# Refining a minibinder against the ribonuclease P protein

The target, ribonuclease P protein component from Chromatiaceae (possibly one domain of it): MSTPARAGGPGEGFGRERRLTQSSQFKRVFADASRAGRQGFVVLYRPNGLDQPRLGLAIAKKCARRAVDRNRLKRIARESFRRSCQQLPGVDIVVLCAQGAPREPNQRLFDVLERAWAHIGKSSCVES

The starting design, a 63-residue minibinder: SPQVERDRAEAERTFSILQIIAGFIEQAIAKGGKLTPEELAELRQIYENFFEDYVDIQKRLAQ

Here is the predicted structure of the unmutated complex.
Amino acid sequence: MSTPARAGGPGEGFGRERRLTQSSQFKRVFADASRAGRQGFVVLYRPNGLDQPRLGLAIAKKCARRAVDRNRLKRIARESFRRSCQQLPGVDIVVLCAQGAPREPNQRLFDVLERAWAHIGKSSCVES
Amino acid sequence: SPQVERDRAEAERTFSILQIIAGFIEQAIAKGGKLTPEELAELRQIYENFFEDYVDIQKRLAQ
Repeated sequence: MSTPARAGGPGEGFGRERRLTQSSQFKRVFADASRAGRQGFVVLYRPNGLDQPRLGLAIAKKCARRAVDRNRLKRIARESFRRSCQQLPGVDIVVLCAQGAPREPNQRLFDVLERAWAHIGKSSCVES
Repeated sequence: SPQVERDRAEAERTFSILQIIAGFIEQAIAKGGKLTPEELAELRQIYENFFEDYVDIQKRLAQ
């Protein structure tokens, strides 16, 4: 048995810590999530008790049949999250593909996600 | 085979997503009125899309 060159050993980087990987993590998001976003993406989120956000992506083939379309949607979501993650509170986020997403121009998809991030920030910051 | 392993991993991920969406819908219904009917219908459609994906994967694995 060998474990050489395991990516993400001691000092695991940003990517693993910012990913939702286990079913139980995802279930906690959906059990206590609020909804944000529209027009190509549905964004679910919940506070995670950490000091950083985490992103999960779920794009059904029935929503985006061509692999190029799914890859494009994933790239847009990851890039938008990357740009905003330091401004986001500690939330677990799942981005879902809504009907029509592959037909939307890139700028429209970025705009939808930026509105979702802003909504999440307002909802999490209102403690007073 | 590499294709079978990819299909199995995809099936596991898809099943986890189905459980997650179903859990959210279930909780929203139990809390009463958190989602509009339109929002609930949208989430159910997303669930159906993943369910069809899951069925397709299982058919490939059965071959």

The binder lays two helices across the site. Here the target offers a hydrophobic surface that includes F26, F30, V42, L44, A58 and L96, bordered by the positive charges of R35, R38, K61 and K62.

All structures and outcomes here are computed predictions rather than experimental measurements. Each design is compared with the running best, initially the starting design, and a substitution is carried forward only where stated.

## 1. What does E42M do?

Predicted affinity is about the same. Glutamate on binder helix 2 forms a salt bridge with target R35 and touches V42. Methionine trades the bridge for contact with target F30 as the binder shifts, so gains and losses may cancel.

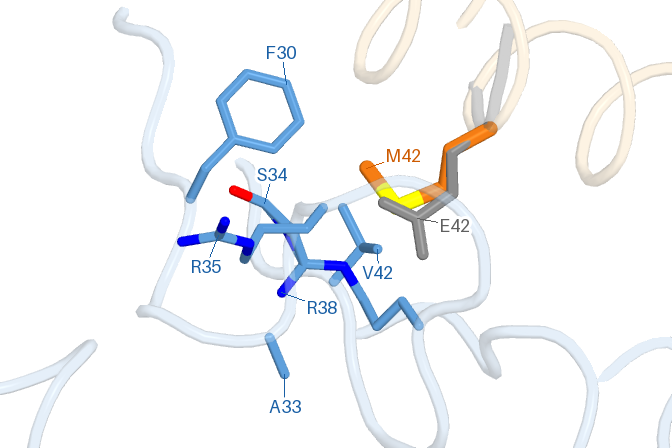
E42M near target F30, R35 and V42, with the old side chain gray, the new one orange and target residues blue. Only one of the repeated predictions is pictured each time, with dashes for its possible hydrogen bonds; the text follows the consensus of the predictions, so the two can differ.

## 2. How does D56H fare?

It leaves predicted binding essentially unchanged. The salt bridge from helix 2 to target K62 disappears, the binder shifts, and histidine finds no lasting partner. This charge pair appears dispensable.

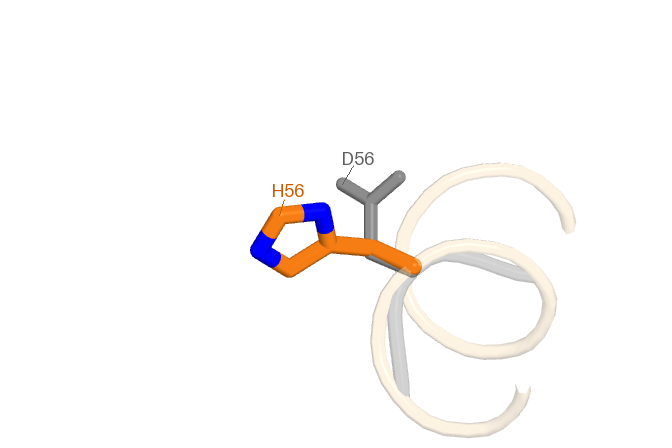
D56H, with no target residue close enough to be drawn.

## 3. What follows from I20F?

Predicted affinity holds level. On helix 1, isoleucine rests against target F26, K27 and F30, while phenylalanine keeps F26 and reaches L44 and V94 instead. The two arrangements seem comparably useful.

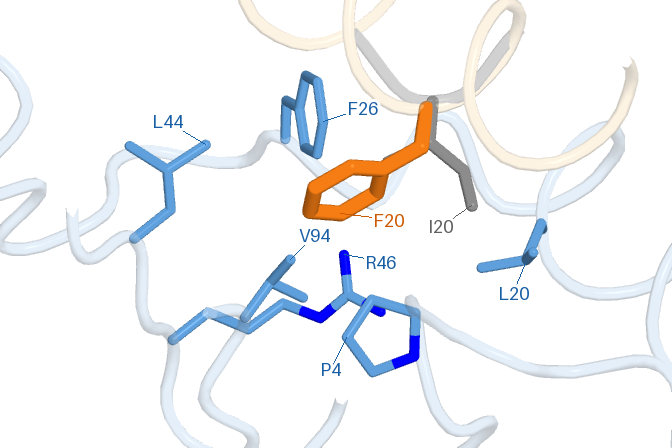
I20F with target F26, L44 and V94.

## 4. What is the effect of F24I?

It is predicted to weaken binding. The phenylalanine on helix 1 nestles among target F30, A33 and L44, but isoleucine retains only F30. The shorter, branched side chain probably cannot span this patch.

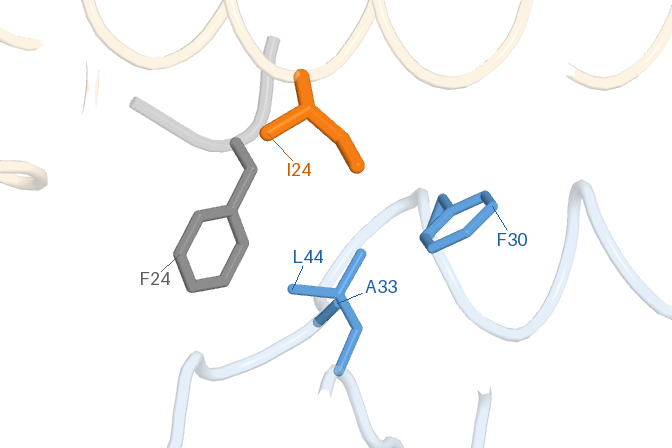
F24I beside target F30, A33 and L44.

## 5. What about F24W?

Predicted affinity is lower. Tryptophan keeps the contacts with target F30, A33 and L44, but the binder shifts and its E39 loses the salt bridge to target R38. Fitting the larger ring may disturb the neighbouring interface.

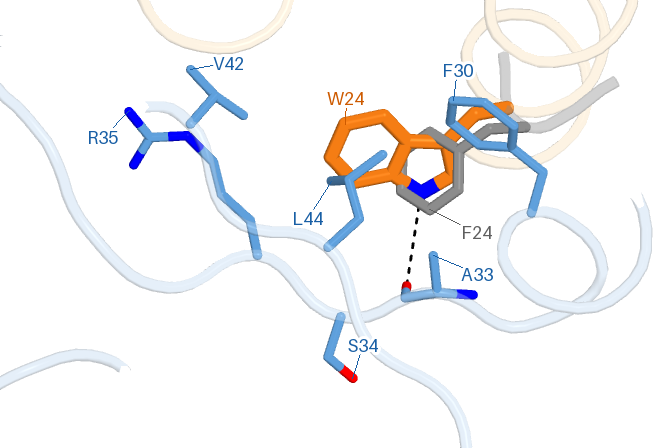
F24W among target F30, A33, R35 and L44.

## 6. How does E39I compare?

This substitution is predicted to weaken binding. Glutamate on helix 2 pairs with target R35 and R38, whereas isoleucine merely rests against R35. Binder F24 also loses target L44. Removing the charge that complements the arginines is a likely cause.

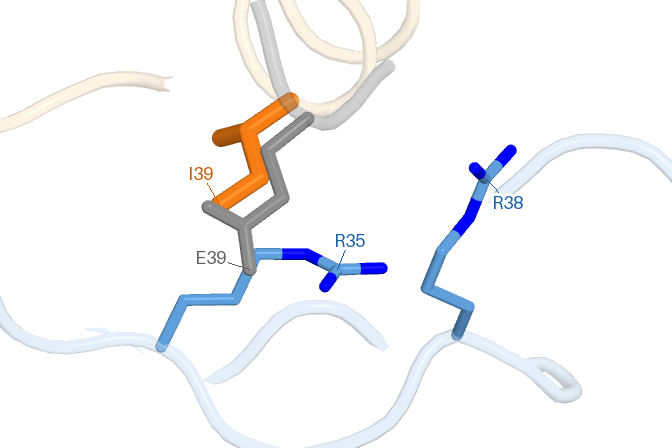
E39I with target R35 and R38.

## 7. What does F24L do?

The design has lower predicted affinity. Of target F30, A33 and L44, leucine reaches only L44. Together with isoleucine and tryptophan, it suggests that this position depends on shape as well as hydrophobicity.

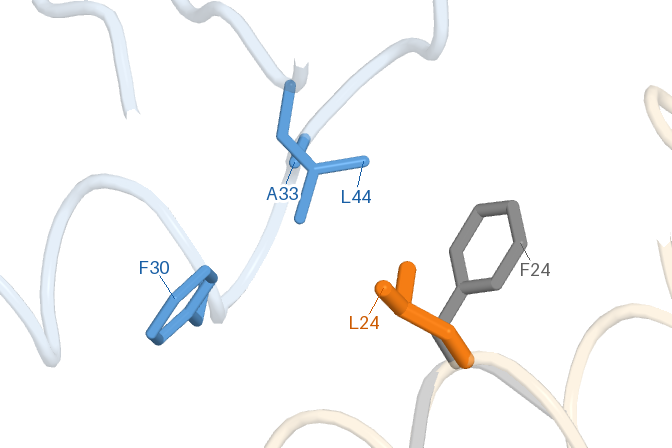
F24L near target F30, A33 and L44.

## 8. How does I21F fare?

Binding is predicted to weaken. Isoleucine on helix 1 only grazes target F30, while phenylalanine presses against F30 and L96. However, binder F24 loses target A33, and binder E39 loses its bridge to target R38. The added bulk may cost more elsewhere than it gains locally.

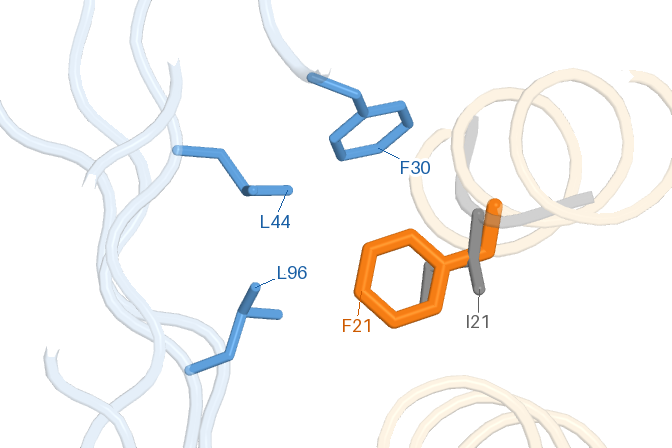
I21F with target F30, L44 and L96.

## 9. What follows from D53W?

Predicted affinity is far lower. Aspartate on helix 2 lies against target A60 and K61 and hydrogen-bonds to the backbone of K61 and K62. With tryptophan, the binder cannot be placed reliably, so its contacts are unknown. A bulky ring is probably a poor replacement for a small hydrogen-bond acceptor.

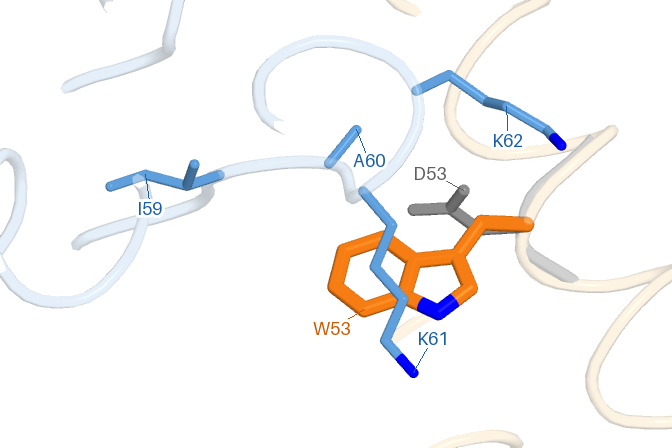
D53W overlaid on the earlier pose, beside target I59, A60, K61 and K62.

## 10. What is the effect of L35W?

There is little change in predicted binding. Leucine in the binder's loop just brushes target R35, while tryptophan lies against S34, R35 and L44. The contacts do not explain why this extra packing brings no benefit.

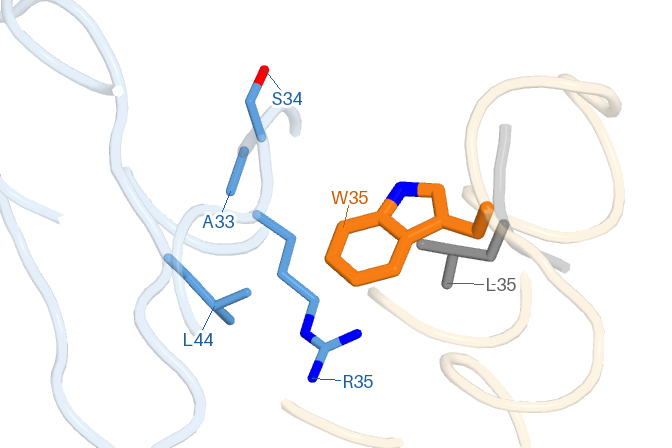
L35W near target S34, R35 and L44.

## 11. What about K31R?

Predicted affinity stays similar. Lysine on helix 1 has no persistent target contact, and arginine only skims target D32, apparently too lightly to matter.

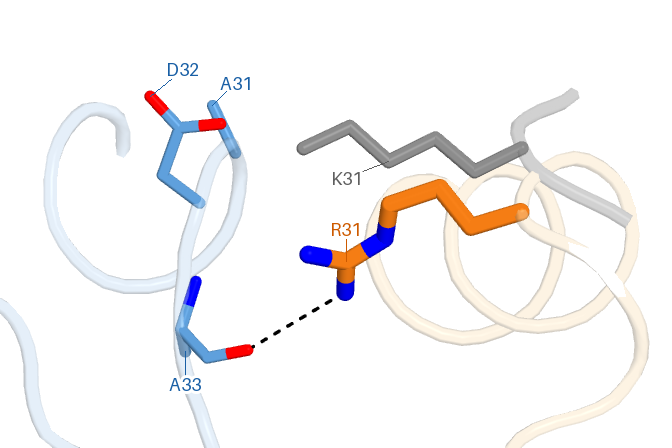
K31R beside target A31, D32 and A33.

## 12. How does L43V compare?

The design roughly matches the running best in predicted affinity. Leucine on helix 2 makes marginal contact with target V42 and L96, which valine loses as the binder shifts. Leucine may have little to give up here.

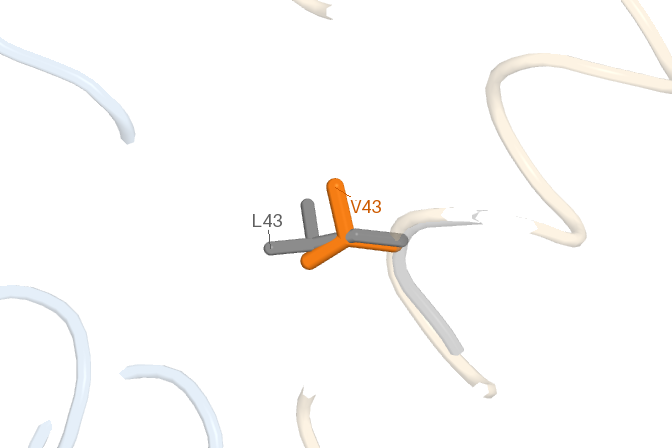
L43V, with no target residue near enough to be shown.

## 13. What does E42Y do?

It is predicted to weaken binding greatly. Glutamate pairs with target R35 and touches V42, but the tyrosine design yields no dependable binding arrangement. Since methionine loses the same salt bridge without penalty, the rigid ring is the likelier problem.

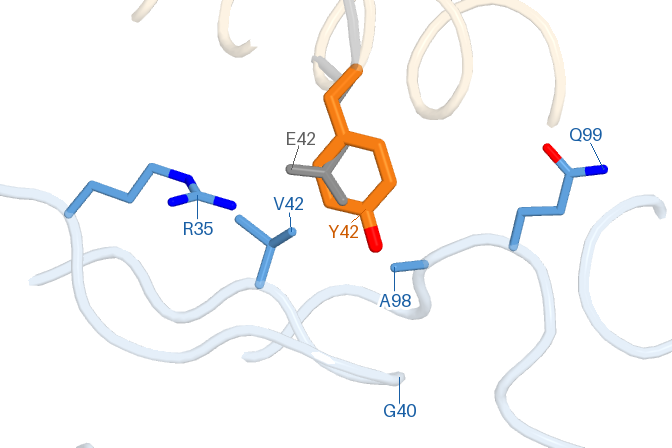
E42Y overlaid on the earlier pose, near target R35, V42 and A98.

## 14. How does Q19N fare?

Predicted binding is about as strong as before. Glutamine on helix 1 scarcely reaches target S23 and K27, and the shorter asparagine makes no lasting contact. This position appears peripheral.

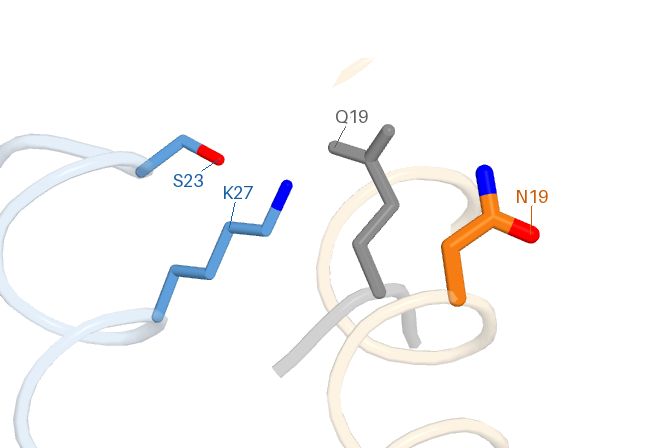
Q19N with target S23 and K27.

## 15. What follows from L43M?

It is predicted to strengthen binding greatly, and this design becomes the running best. Where leucine only grazes target V42 and L96, methionine settles against L44. Its longer, flexible side chain plausibly reaches hydrophobic surface that leucine and valine both miss.

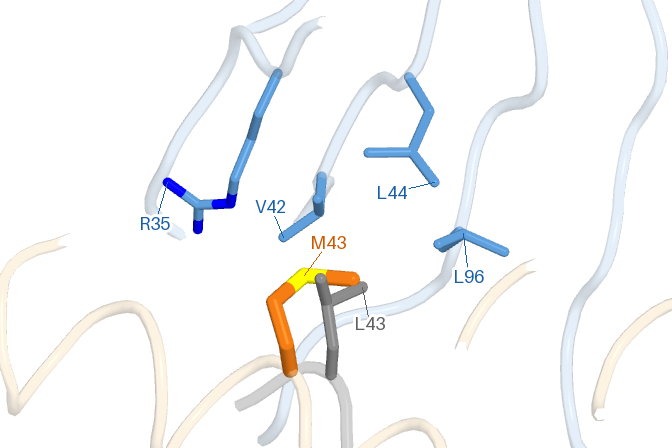
L43M among target R35, V42, L44 and L96.

## 16. What is the effect of F50H?

Predicted affinity is higher, making L43M+F50H the running best. Phenylalanine on helix 2 contacts target A58, I59, A60 and L96, while histidine keeps only A58 and A60. The binder shifts, its E10 loses a salt bridge to target K61, and its D53 loses the hydrogen bond to the target K62 backbone. A smaller, more polar ring may suit this spot, but the contacts do not explain the gain.

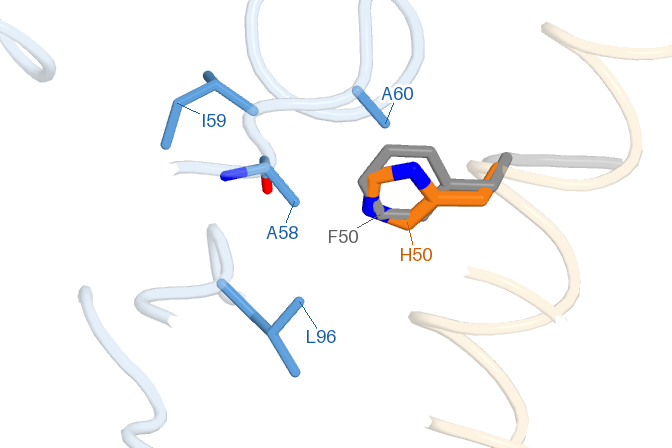
F50H beside target A58, I59, A60 and L96.

## 17. What about E39Y?

The substitution is predicted to weaken binding. In a shifted pose, tyrosine hydrogen-bonds to target D32 and leans on D32 and R35, but the salt bridges to R35 and R38 are gone. As with isoleucine, neutral contacts seem unable to replace the charge.

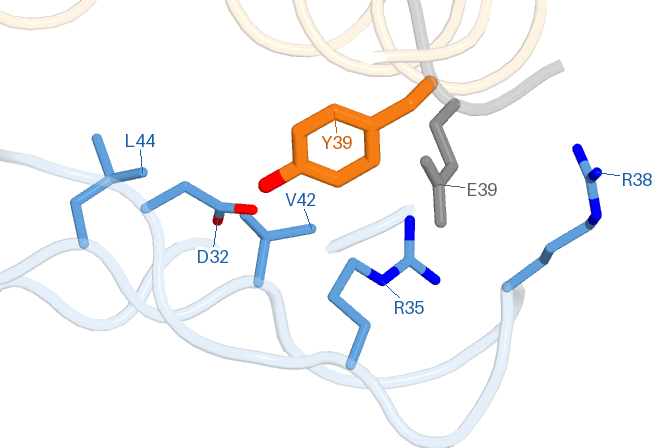
E39Y with target D32, R35 and R38.

## 18. How does I21N compare?

Predicted affinity is lower. In the running best, isoleucine sits against target L96, which asparagine hardly reaches as the binder shifts. A polar amide probably suits this hydrophobic neighbour poorly, while the earlier phenylalanine suggests a size limit too.

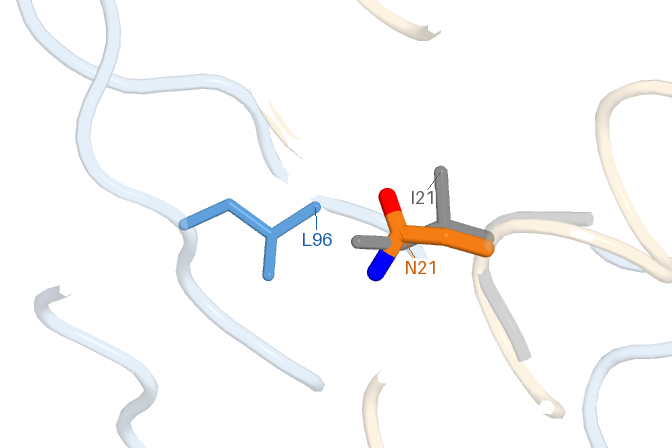
I21N beside target L96.

## 19. What does E42W do?

Binding is predicted to weaken. The salt bridge to target R35 is lost, and tryptophan lies against target R28 and R38 with the binder in a different pose. Like tyrosine, it suggests that large rings fit poorly here.

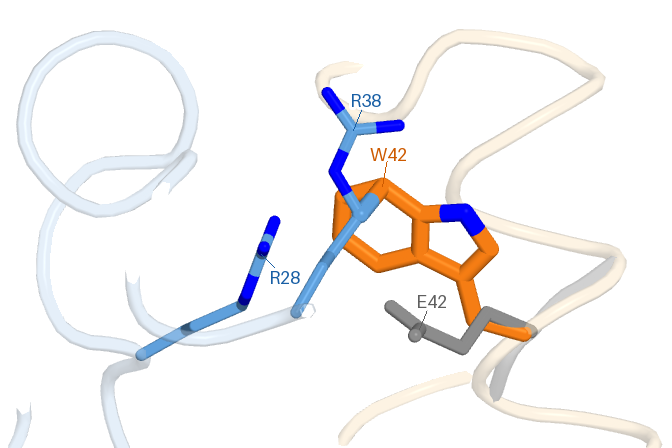
E42W near target R28 and R38.

## The overall best design

L43M+F50H has far higher predicted affinity than the starting design, and its interface is modelled with confidence.

Its sequence: SPQVERDRAEAERTFSILQIIAGFIEQAIAKGGKLTPEELAEMRQIYENHFEDYVDIQKRLAQ

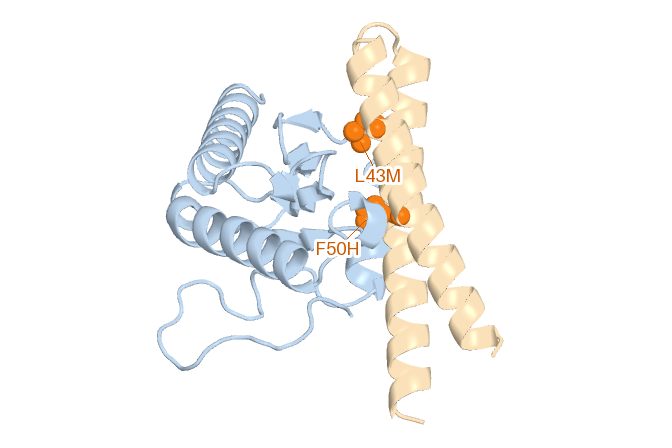
The final complex, with the target pale blue, the binder pale orange and the L43M+F50H side chains as orange spheres.

## What this target wants from a binder

The predictions favor a closely fitted hydrophobic centre. Binder position 43 does best with flexible methionine, which in the final design contacts target R35, V42 and L44. Binder position 24 prefers phenylalanine to the smaller and larger replacements tried, and position 21 prefers a medium-sized hydrophobic side chain near target L96. At binder position 50, histidine is favored over phenylalanine beside target A58 and A60, at least with binder M43 present.

Around that centre, the predictions favor an acidic residue at binder position 39, facing target R35 and R38, and keeping the small acceptor D53 against the target K61 backbone, although only tryptophan is tried in its place. Binder positions 19, 20, 31, 35 and 56 tolerate the substitutions tried. The changes to avoid are large rings at binder positions 21, 42 and 53, a polar residue at 21, replacement of phenylalanine at 24, and loss of the negative charge at 39.